The target is an immunity protein 40 domain-containing protein from Chitinophaga, possibly a single domain of it.

Target sequence: MKLVGFIKELDNYDWASPLCNELGEESNAEELVNNIISYLEKGKLILGWMGYFVDLRTQDPIAPHAFLTDGVWVWPSYYLYYLKMYPQYKLDNSFINYLREKNFVIGEILNEDAILNEFIEKLKN

The binder is a 118-residue nanobody, with this starting sequence: QVQLVESGGGLVQPGGSLRLSCVASGFSSSNVVDNWFRQAPGKEREFVAGVTSWGGFTYYADSVKGRFTVSRDDAKNTVYLQMNSLKPEDTGVYYCKRLRLRTGLSLWGQGTQVTVSS

The predicted pose of the binder on its target:
């Protein structure tokens, strides 16, 4: 399983990067961002609990405590927000190439339990 | 002129229900985050519930989860807060706040009073 969109200040995982490192110099094309968001919002919830995530700059509540998958990648619910709010949010080239190969169409997800178990083990380490 | 106008508040007995509306005018319902807040007399404003314009994600303060439901009607540019199993502790002025994405600008409504008492 692969990980995308994690921000250290929000999840506090050792392998995640701070928000400031996730912002680049150039703005993303709006059409590309919209295609990514349309794909991500069809993800399957694999883990969630009570509460919500915030925008780190304003402290506004912006997303539930939830993590989603397409059977290969896992992302936090707040990834969709940060992609929309911050036009210069760096895109992961491996993830984008993967989405392009799929024409931004999410397939059937049959392995959600395996992905959850792998994700839980990643969170422990 | 852009504005948010809350309505649907009132006096209700404990265990009752109310449905609040927040009608936006002068700007699109696309690319927004809509949050409900409340403020009781002598207390700080607190978050209640929120909804995104994409994916329909909803999120709630612990004190209201399971009792309140937030929803959107894009055609009417309106956000709803369905409040069930109301408690005296839910008394306060309820405000909606809309965050417009990409600009980072936000707007508050004027508020609607909710009173839960026997």
């Amino acid at each position: 399983m692969k990980l995308v969109g994690f921000i250290k200040e929000l999840d506090n995982y050792d392998w995640a990067s701070p928000l400031c490192n996730e912002l680049g110099e150039e703005s993303n094309a709006e059409e590309l961002v919209n295609n990514i968001i349309s794909y991500l919002e069809k993800g399957k919830l694999i883990l969630g609990w009570m509460g919500y995530f915030v925008d780190l700059r304003t402290q506004d509540p912006i997303a539930p405590h939830a993590f989603l998958t397409d059977g290969v990648w896992v992302w936090p619910s707040y990834y969709l927000y940060y992609l929309k709010m911050y036009p210069q949010y760096k895109l992961d080239n491996s993830f984008i190439n993967y989405l392009r190969e799929k024409n931004f169409v999410i397939g059937e997800i049959l392995n959600e339990d395996a992905i959850l178990n792998e994700f839980i083990e990643k969170l422990k380490n | 002129q852009v504005q948010l106008v809350e309505s649907g508040g009132g006096l209700v007995q404990p265990g009752g229900s109310l449905r609040l509306s927040c009608v936006a005018s002068g700007f699109s319902s696309s690319n927004v985050v809509d949050n409900w807040f409340r403020q009781a007399p002598g207390k700080e404003r607190e978050f209640v519930a929120g909804v995104t314009s994409w994916g329909g994600f909803t999120y709630y303060a612990d004190s209201v989860k399971g009792r309140f439901t937030v929803s959107r009607d894009d055609a009417k540019n309106t956000v709803y807060l369905q409040m069930n199993s109301l408690k005296p502790e839910d008394t306060g002025v309820y405000y909606c706040k809309r965050l417009r994405l990409r600009t980072g600008l936000s707007l508050w409504g004027q508020g609607t009073q909710v009173t839960v008492s026997s």

The target's site combines a loop-and-strand stretch, including Y52 and D60 through P64, with a helical surface bearing I37, E41, L80, Y81 and K84. Numbering runs sequentially along each chain, without an antibody scheme. All structures and binding effects here are computed by a model rather than measured.

## Mutant 1: N35Y

Q: Binder N35, in CDR1, hydrogen-bonds to the backbone of target P61. Does binding survive N35Y intact?

A: No, it is predicted to weaken. Tyrosine keeps the bond and rests against the proline, but binder V33 loses target I62 and binder L99 loses target Y81. The ring may crowd its neighbours away. The starting design remains the parent sequence, which changes only when a mutant improves on it.

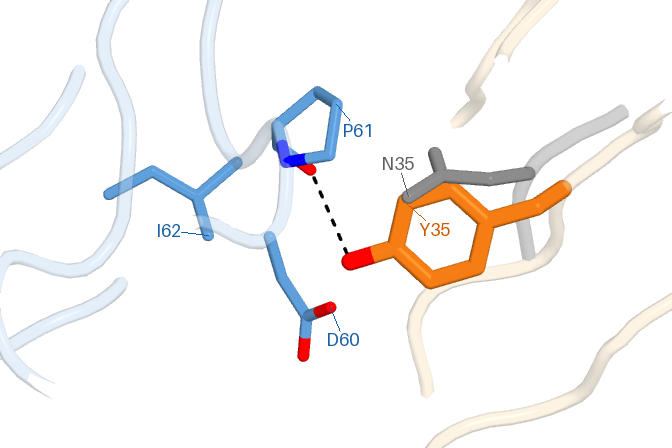
N35Y beside target D60, P61 and I62, with the old side chain gray, the new one orange and target residues blue. Here and below, any dashes link polar atoms that lie close in one sampled model; the text counts only contacts that most of the models share.

## Mutant 2: V33I

Q: Binder V33, in CDR1, sits against target I62 and Y81. The V33I mutant and the parent sequence bind about equally: true or false?

A: True, as modelled. Isoleucine touches the same residues, so the extra carbon seems tolerated but unrewarded. Valine stays.

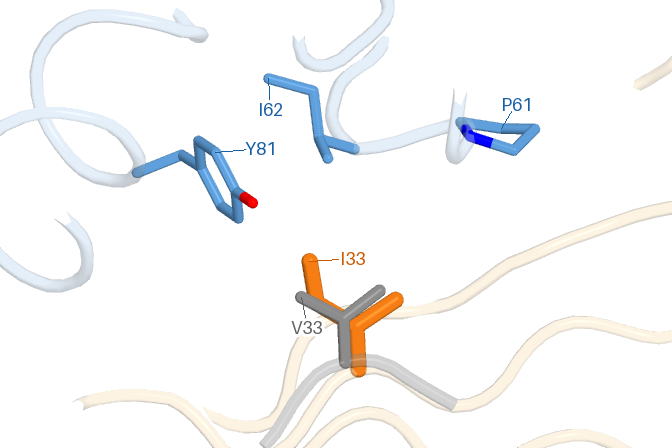
V33I with target P61, I62 and Y81.

## Mutant 3: G104E

Q: Binder G104, in CDR3, only grazes target M85. Does G104E leave binding intact?

A: Yes, and predicted binding improves. Glutamate forms a salt bridge with target R57, while binder L99 shifts from target Y81 and M85 to D60. The new charge pair, which glycine cannot offer, probably explains the gain. G104E joins the parent sequence.

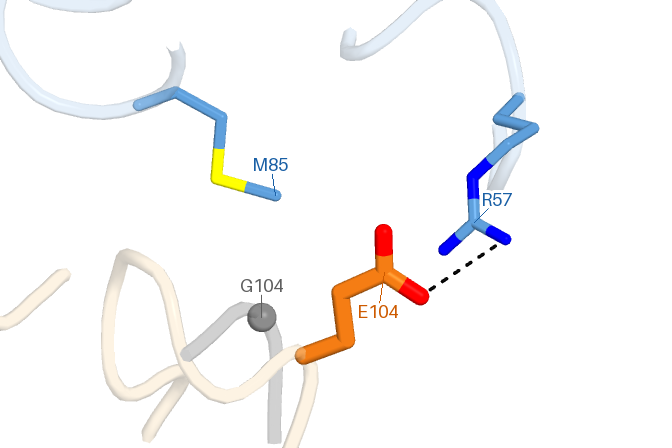
G104E with target R57 and M85.

## Mutant 4: R102W

Q: Binder R102, in CDR3, lies against target K84, M85 and P87 and hydrogen-bonds to that lysine's backbone. Does R102W help or hurt?

A: It hurts, in the prediction. Tryptophan keeps the bond and reaches target E30 and V33, but leaves target M85, and the binder's own V33 loses target I62. Those losses may outweigh the new packing here. The substitution is set aside.

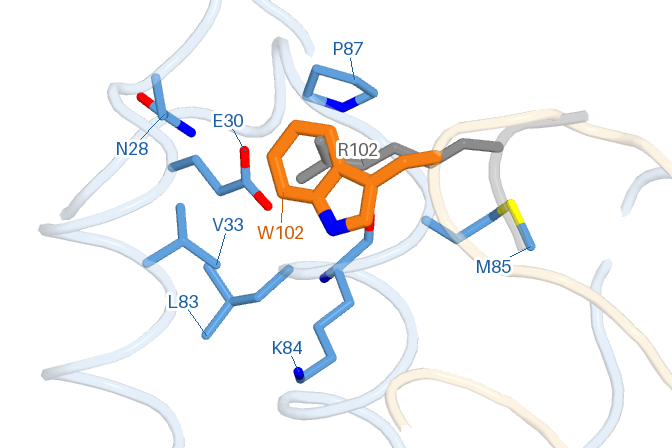
R102W among target E30, V33, K84, M85 and P87.

## Mutant 5: N31D, N35V and R102L

Q: Binder N31, in CDR1, hydrogen-bonds to target K84, while binder N35 and R102 bond to the target backbone at P61 and K84. Can a mutant with N31D, N35V and R102L out-bind the parent sequence?

A: No, it is predicted to fall far short and is dropped. The model cannot place it reliably, so there are no contacts to interpret. Lost hydrogen bonding is plausible, but no single substitution can be blamed.

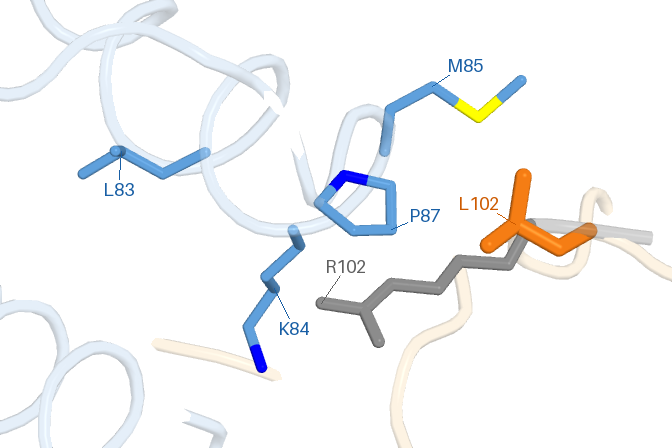
R102L near target K84, M85 and P87, with the mutant overlaid on the parent's pose.

## Mutant 6: W54Y, G55A and R102W

Q: In CDR2, binder W54 touches target L80, Y81 and K84, and binder G55 skims target E41. Binder R102 still meets target K84, M85 and P87. How do W54Y, G55A and R102W together change binding?

A: They boost predicted binding, and all three enter the parent sequence. Tyrosine keeps target L80 and K84, alanine packs against target E41 and adds a backbone hydrogen bond to it, and tryptophan meets target E30, V33 and K84. Binder F57 loses target L80. Since R102W alone hurts, the CDR2 changes probably supply the gain or help accommodate the tryptophan, though their shares cannot be separated.

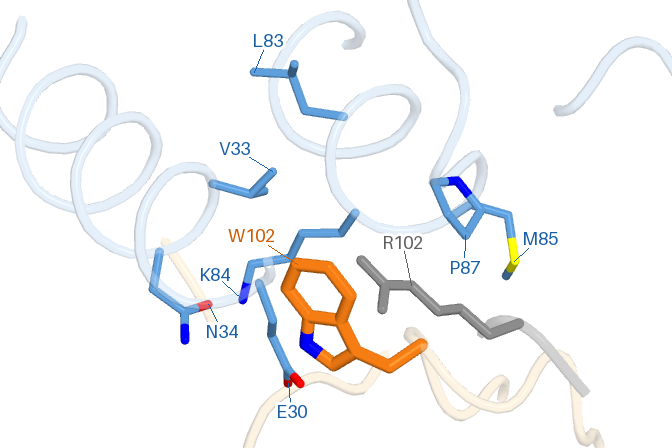
R102W with target E30, V33, N34, K84 and P87.

## Mutant 7: Y59M

Q: Binder Y59, in CDR2, spreads across target Y52 and P61 through P64. Does binding survive Y59M intact?

A: No, modelled binding weakens, so tyrosine stays. Methionine reaches the same residues, while binder K65 loses target M50 and binder Y54 gains target Y81 and a bond to the target I62 backbone. A flexible chain may cover this proline-containing surface less snugly than a flat ring.

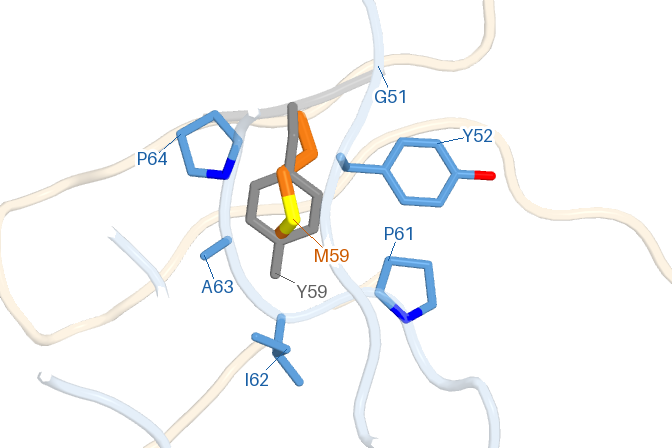
Y59M against target Y52 and P61 through P64.

## Mutant 8: N31F

Q: Binder N31 hydrogen-bonds to target K84. The N31F mutant and the parent sequence bind about equally: true or false?

A: False; the mutant is predicted to bind better. Phenylalanine gives up the bond and settles against target N34, I37 and K84. Covering this partly nonpolar helical surface is probably worth more than a hydrogen bond that water can also supply. N31F is carried forward.

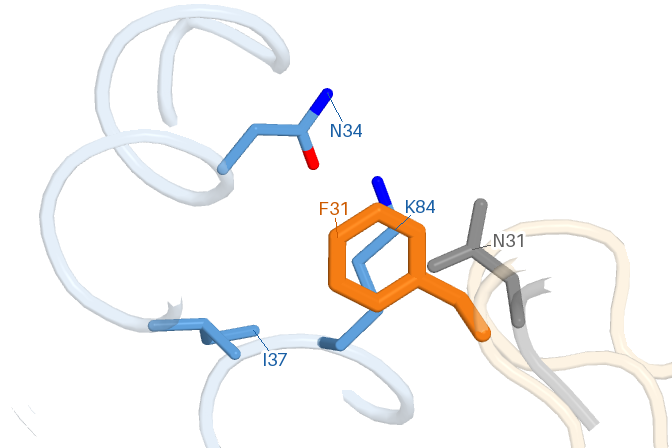
N31F with target N34, I37 and K84.

## Mutant 9: F31D

Q: Binder F31 now covers target N34, I37 and K84. Does F31D leave binding intact?

A: No, it impairs computed binding. Aspartate makes a salt bridge with target K84, but abandons target N34 and I37 and sits near the target's negatively charged E30. Repulsion and lost packing probably outweigh the bridge. Phenylalanine stays.

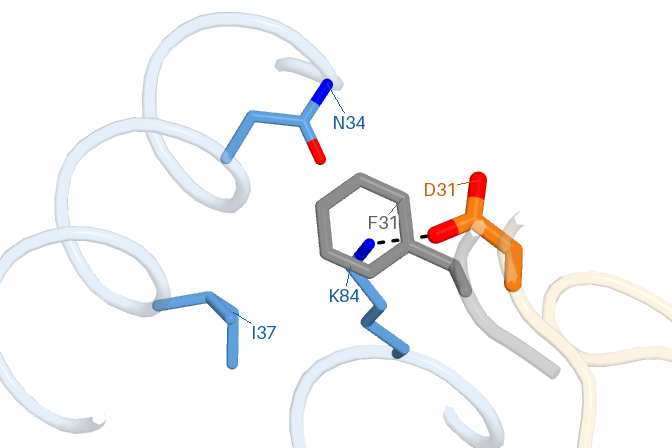
F31D with target N34, I37 and K84.

## Mutant 10: N35L, R100K and L101Y

Q: Binder N35 bonds to the target P61 backbone. In CDR3, binder R100 brushes target M85, and binder L101 contacts target Y81, K84 and M85. Do N35L, R100K and L101Y together help or hurt?

A: They hurt predicted binding badly and are discarded. Leucine touches target P61, but its side chain cannot hydrogen-bond. Lysine changes little, and tyrosine trades target Y81 for a bond to target E30. Binder F31, V33 and A55 also lose interactions, suggesting a wider disturbance that cannot be assigned to one substitution.

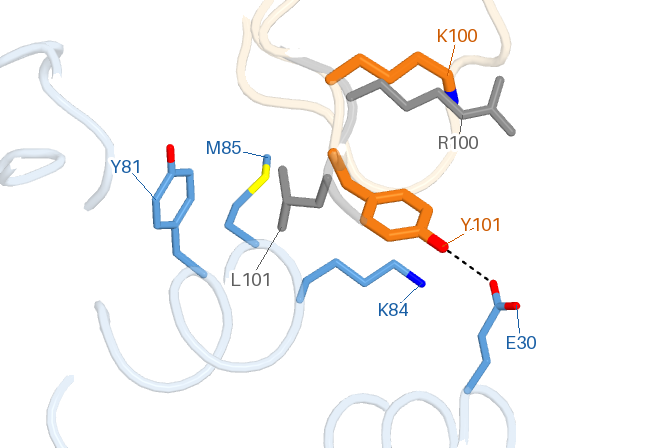
L101Y and R100K near target E30, Y81, K84 and M85.

## Mutant 11: V33T

Q: Binder V33 rests on target I62 and Y81. Can the V33T mutant out-bind the parent sequence?

A: No, it falls far short in the model. Threonine makes only glancing contact with target P61, I62 and Y81. It is close to valine in size, so the likely cost is placing a hydroxyl on a hydrophobic patch. Valine is kept.

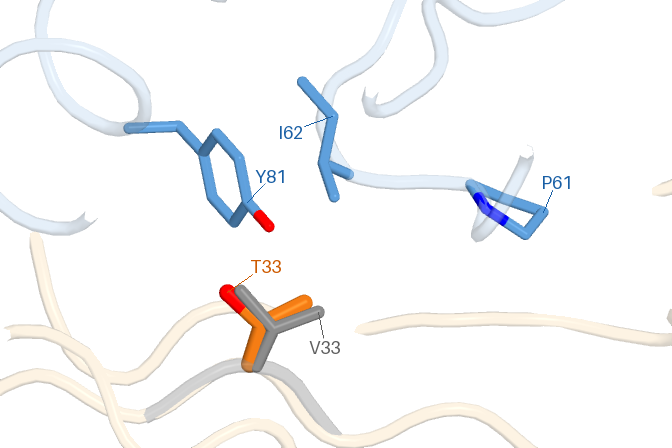
V33T with target P61, I62 and Y81.

## Mutant 12: T52V, L99V and L101D

Q: Binder T52, in CDR2, grazes target I62. In CDR3, binder L99 touches target D60, and binder L101 meets target Y81, K84 and M85. Briefly, how do T52V, L99V and L101D change binding?

A: They sharply erode predicted binding, and none is kept. The valines retain their predecessors' contacts, with binder V99 adding target Y81, but aspartate keeps only a faint touch on target M85. Binder F31, A55 and W102 lose interactions too. A charge in leucine's nonpolar seat is a likely culprit, though it is not tested alone.

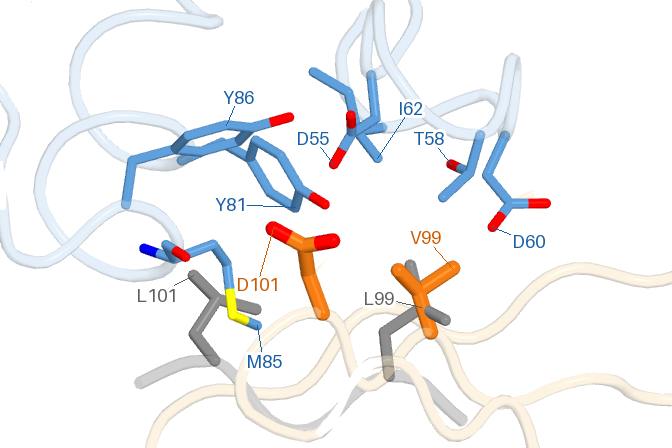
L99V and L101D near target D60, I62, Y81 and M85.

## Mutant 13: Y59M with F31 present

Q: Binder Y59 still spans target Y52 and P61 through P64, but the parent sequence now carries F31. Does binding survive Y59M intact in this setting?

A: No, it is predicted to weaken greatly, and tyrosine stays. Methionine again keeps the local contacts, but binder F31 loses target N34 and I37, and binder L101 loses target Y81. The tyrosine may hold the nanobody at an angle that lets these other residues engage.

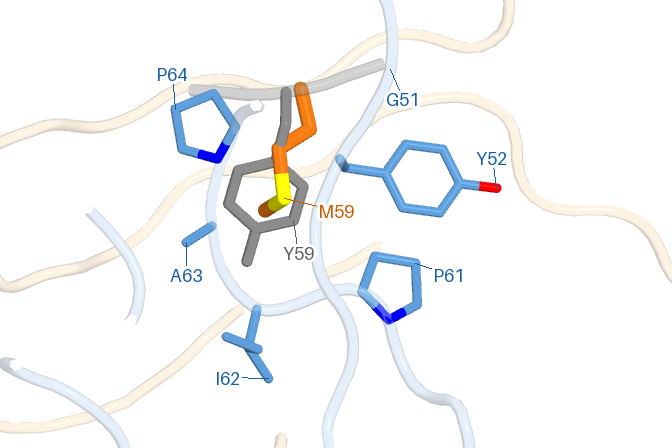
Y59M beside target Y52 and P61 through P64.

## Mutant 14: V33L

Q: Binder V33 contacts target I62 and Y81. The V33L mutant and the parent sequence bind about equally: true or false?

A: True, they are predicted to tie, so valine remains. Leucine keeps both partners, while binder L99 moves from target D60 to Y81 and M85, and binder K65 loses target M50. Taken with isoleucine and threonine, this suggests that nonpolar character matters more here than exact shape.

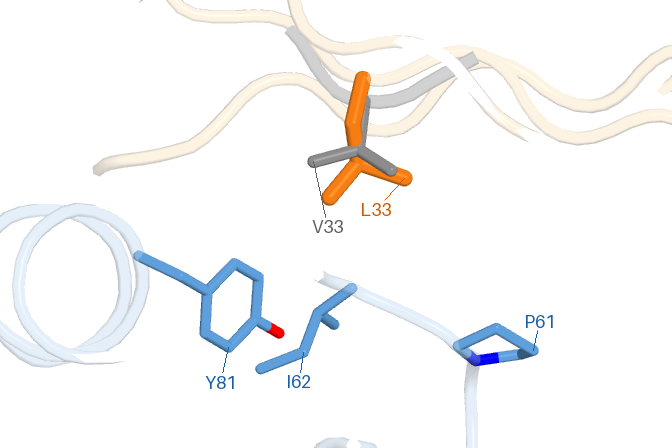
V33L with target P61, I62 and Y81.

## Mutant 15: Y54M

Q: Binder Y54, in CDR2, leans on target L80. Does Y54M leave binding intact?

A: No, it severely impairs predicted binding and is rejected. No reliable bound arrangement emerges, so contacts cannot explain the loss. Both tryptophan and tyrosine support a modelled interface here, hinting that an aromatic ring matters.

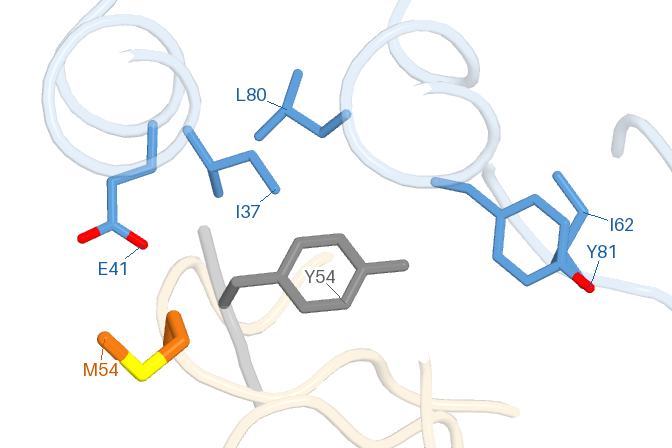
Y54M near target I37, E41, L80 and Y81, with the mutant overlaid on the parent's pose.

## What this target wants

The best design is mutant 8, carrying N31F, W54Y, G55A, R102W and G104E. It is predicted to bind far better than the start, with a confidently modelled interface.

Final sequence: QVQLVESGGGLVQPGGSLRLSCVASGFSSSFVVDNWFRQAPGKEREFVAGVTSYAGFTYYADSVKGRFTVSRDDAKNTVYLQMNSLKPEDTGVYYCKRLRLWTELSLWGQGTQVTVSS

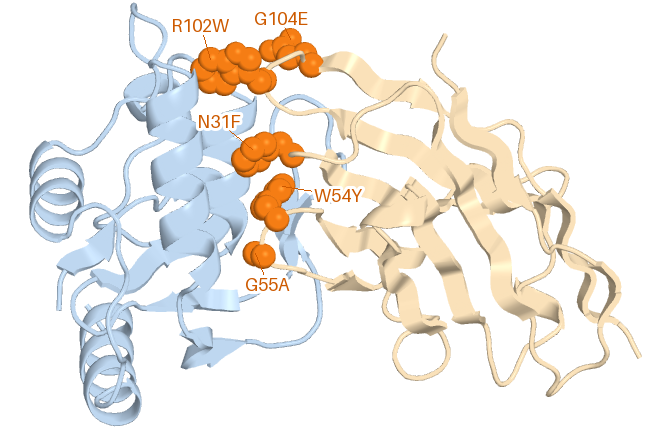
The final complex, with the target pale blue, the binder pale orange and side chains that differ from the start as orange spheres.

The predictions favor a largely aromatic and aliphatic binder surface: phenylalanine at 31 against target N34, I37 and K84, tyrosine at 54 on target L80, and tyrosine at 59 across target Y52 and P61 through P64. Binder position 33 suits valine, isoleucine or leucine against target I62 and Y81. Polar support comes from binder N35, bonded to the target P61 backbone, and binder E104, paired with target R57. Binder K97 pairs with target D60 but is never varied. Evidence for binder A55 and L101 comes only from combined substitutions, and binder W102 is favored only alongside the CDR2 changes.

The predictions disfavor methionine in place of the rings at binder positions 54 and 59, threonine at 33, bulky tyrosine at 35, and aspartate at 31 and possibly 101. Charge appears to pay where it adds a partner, and to cost where it replaces good packing.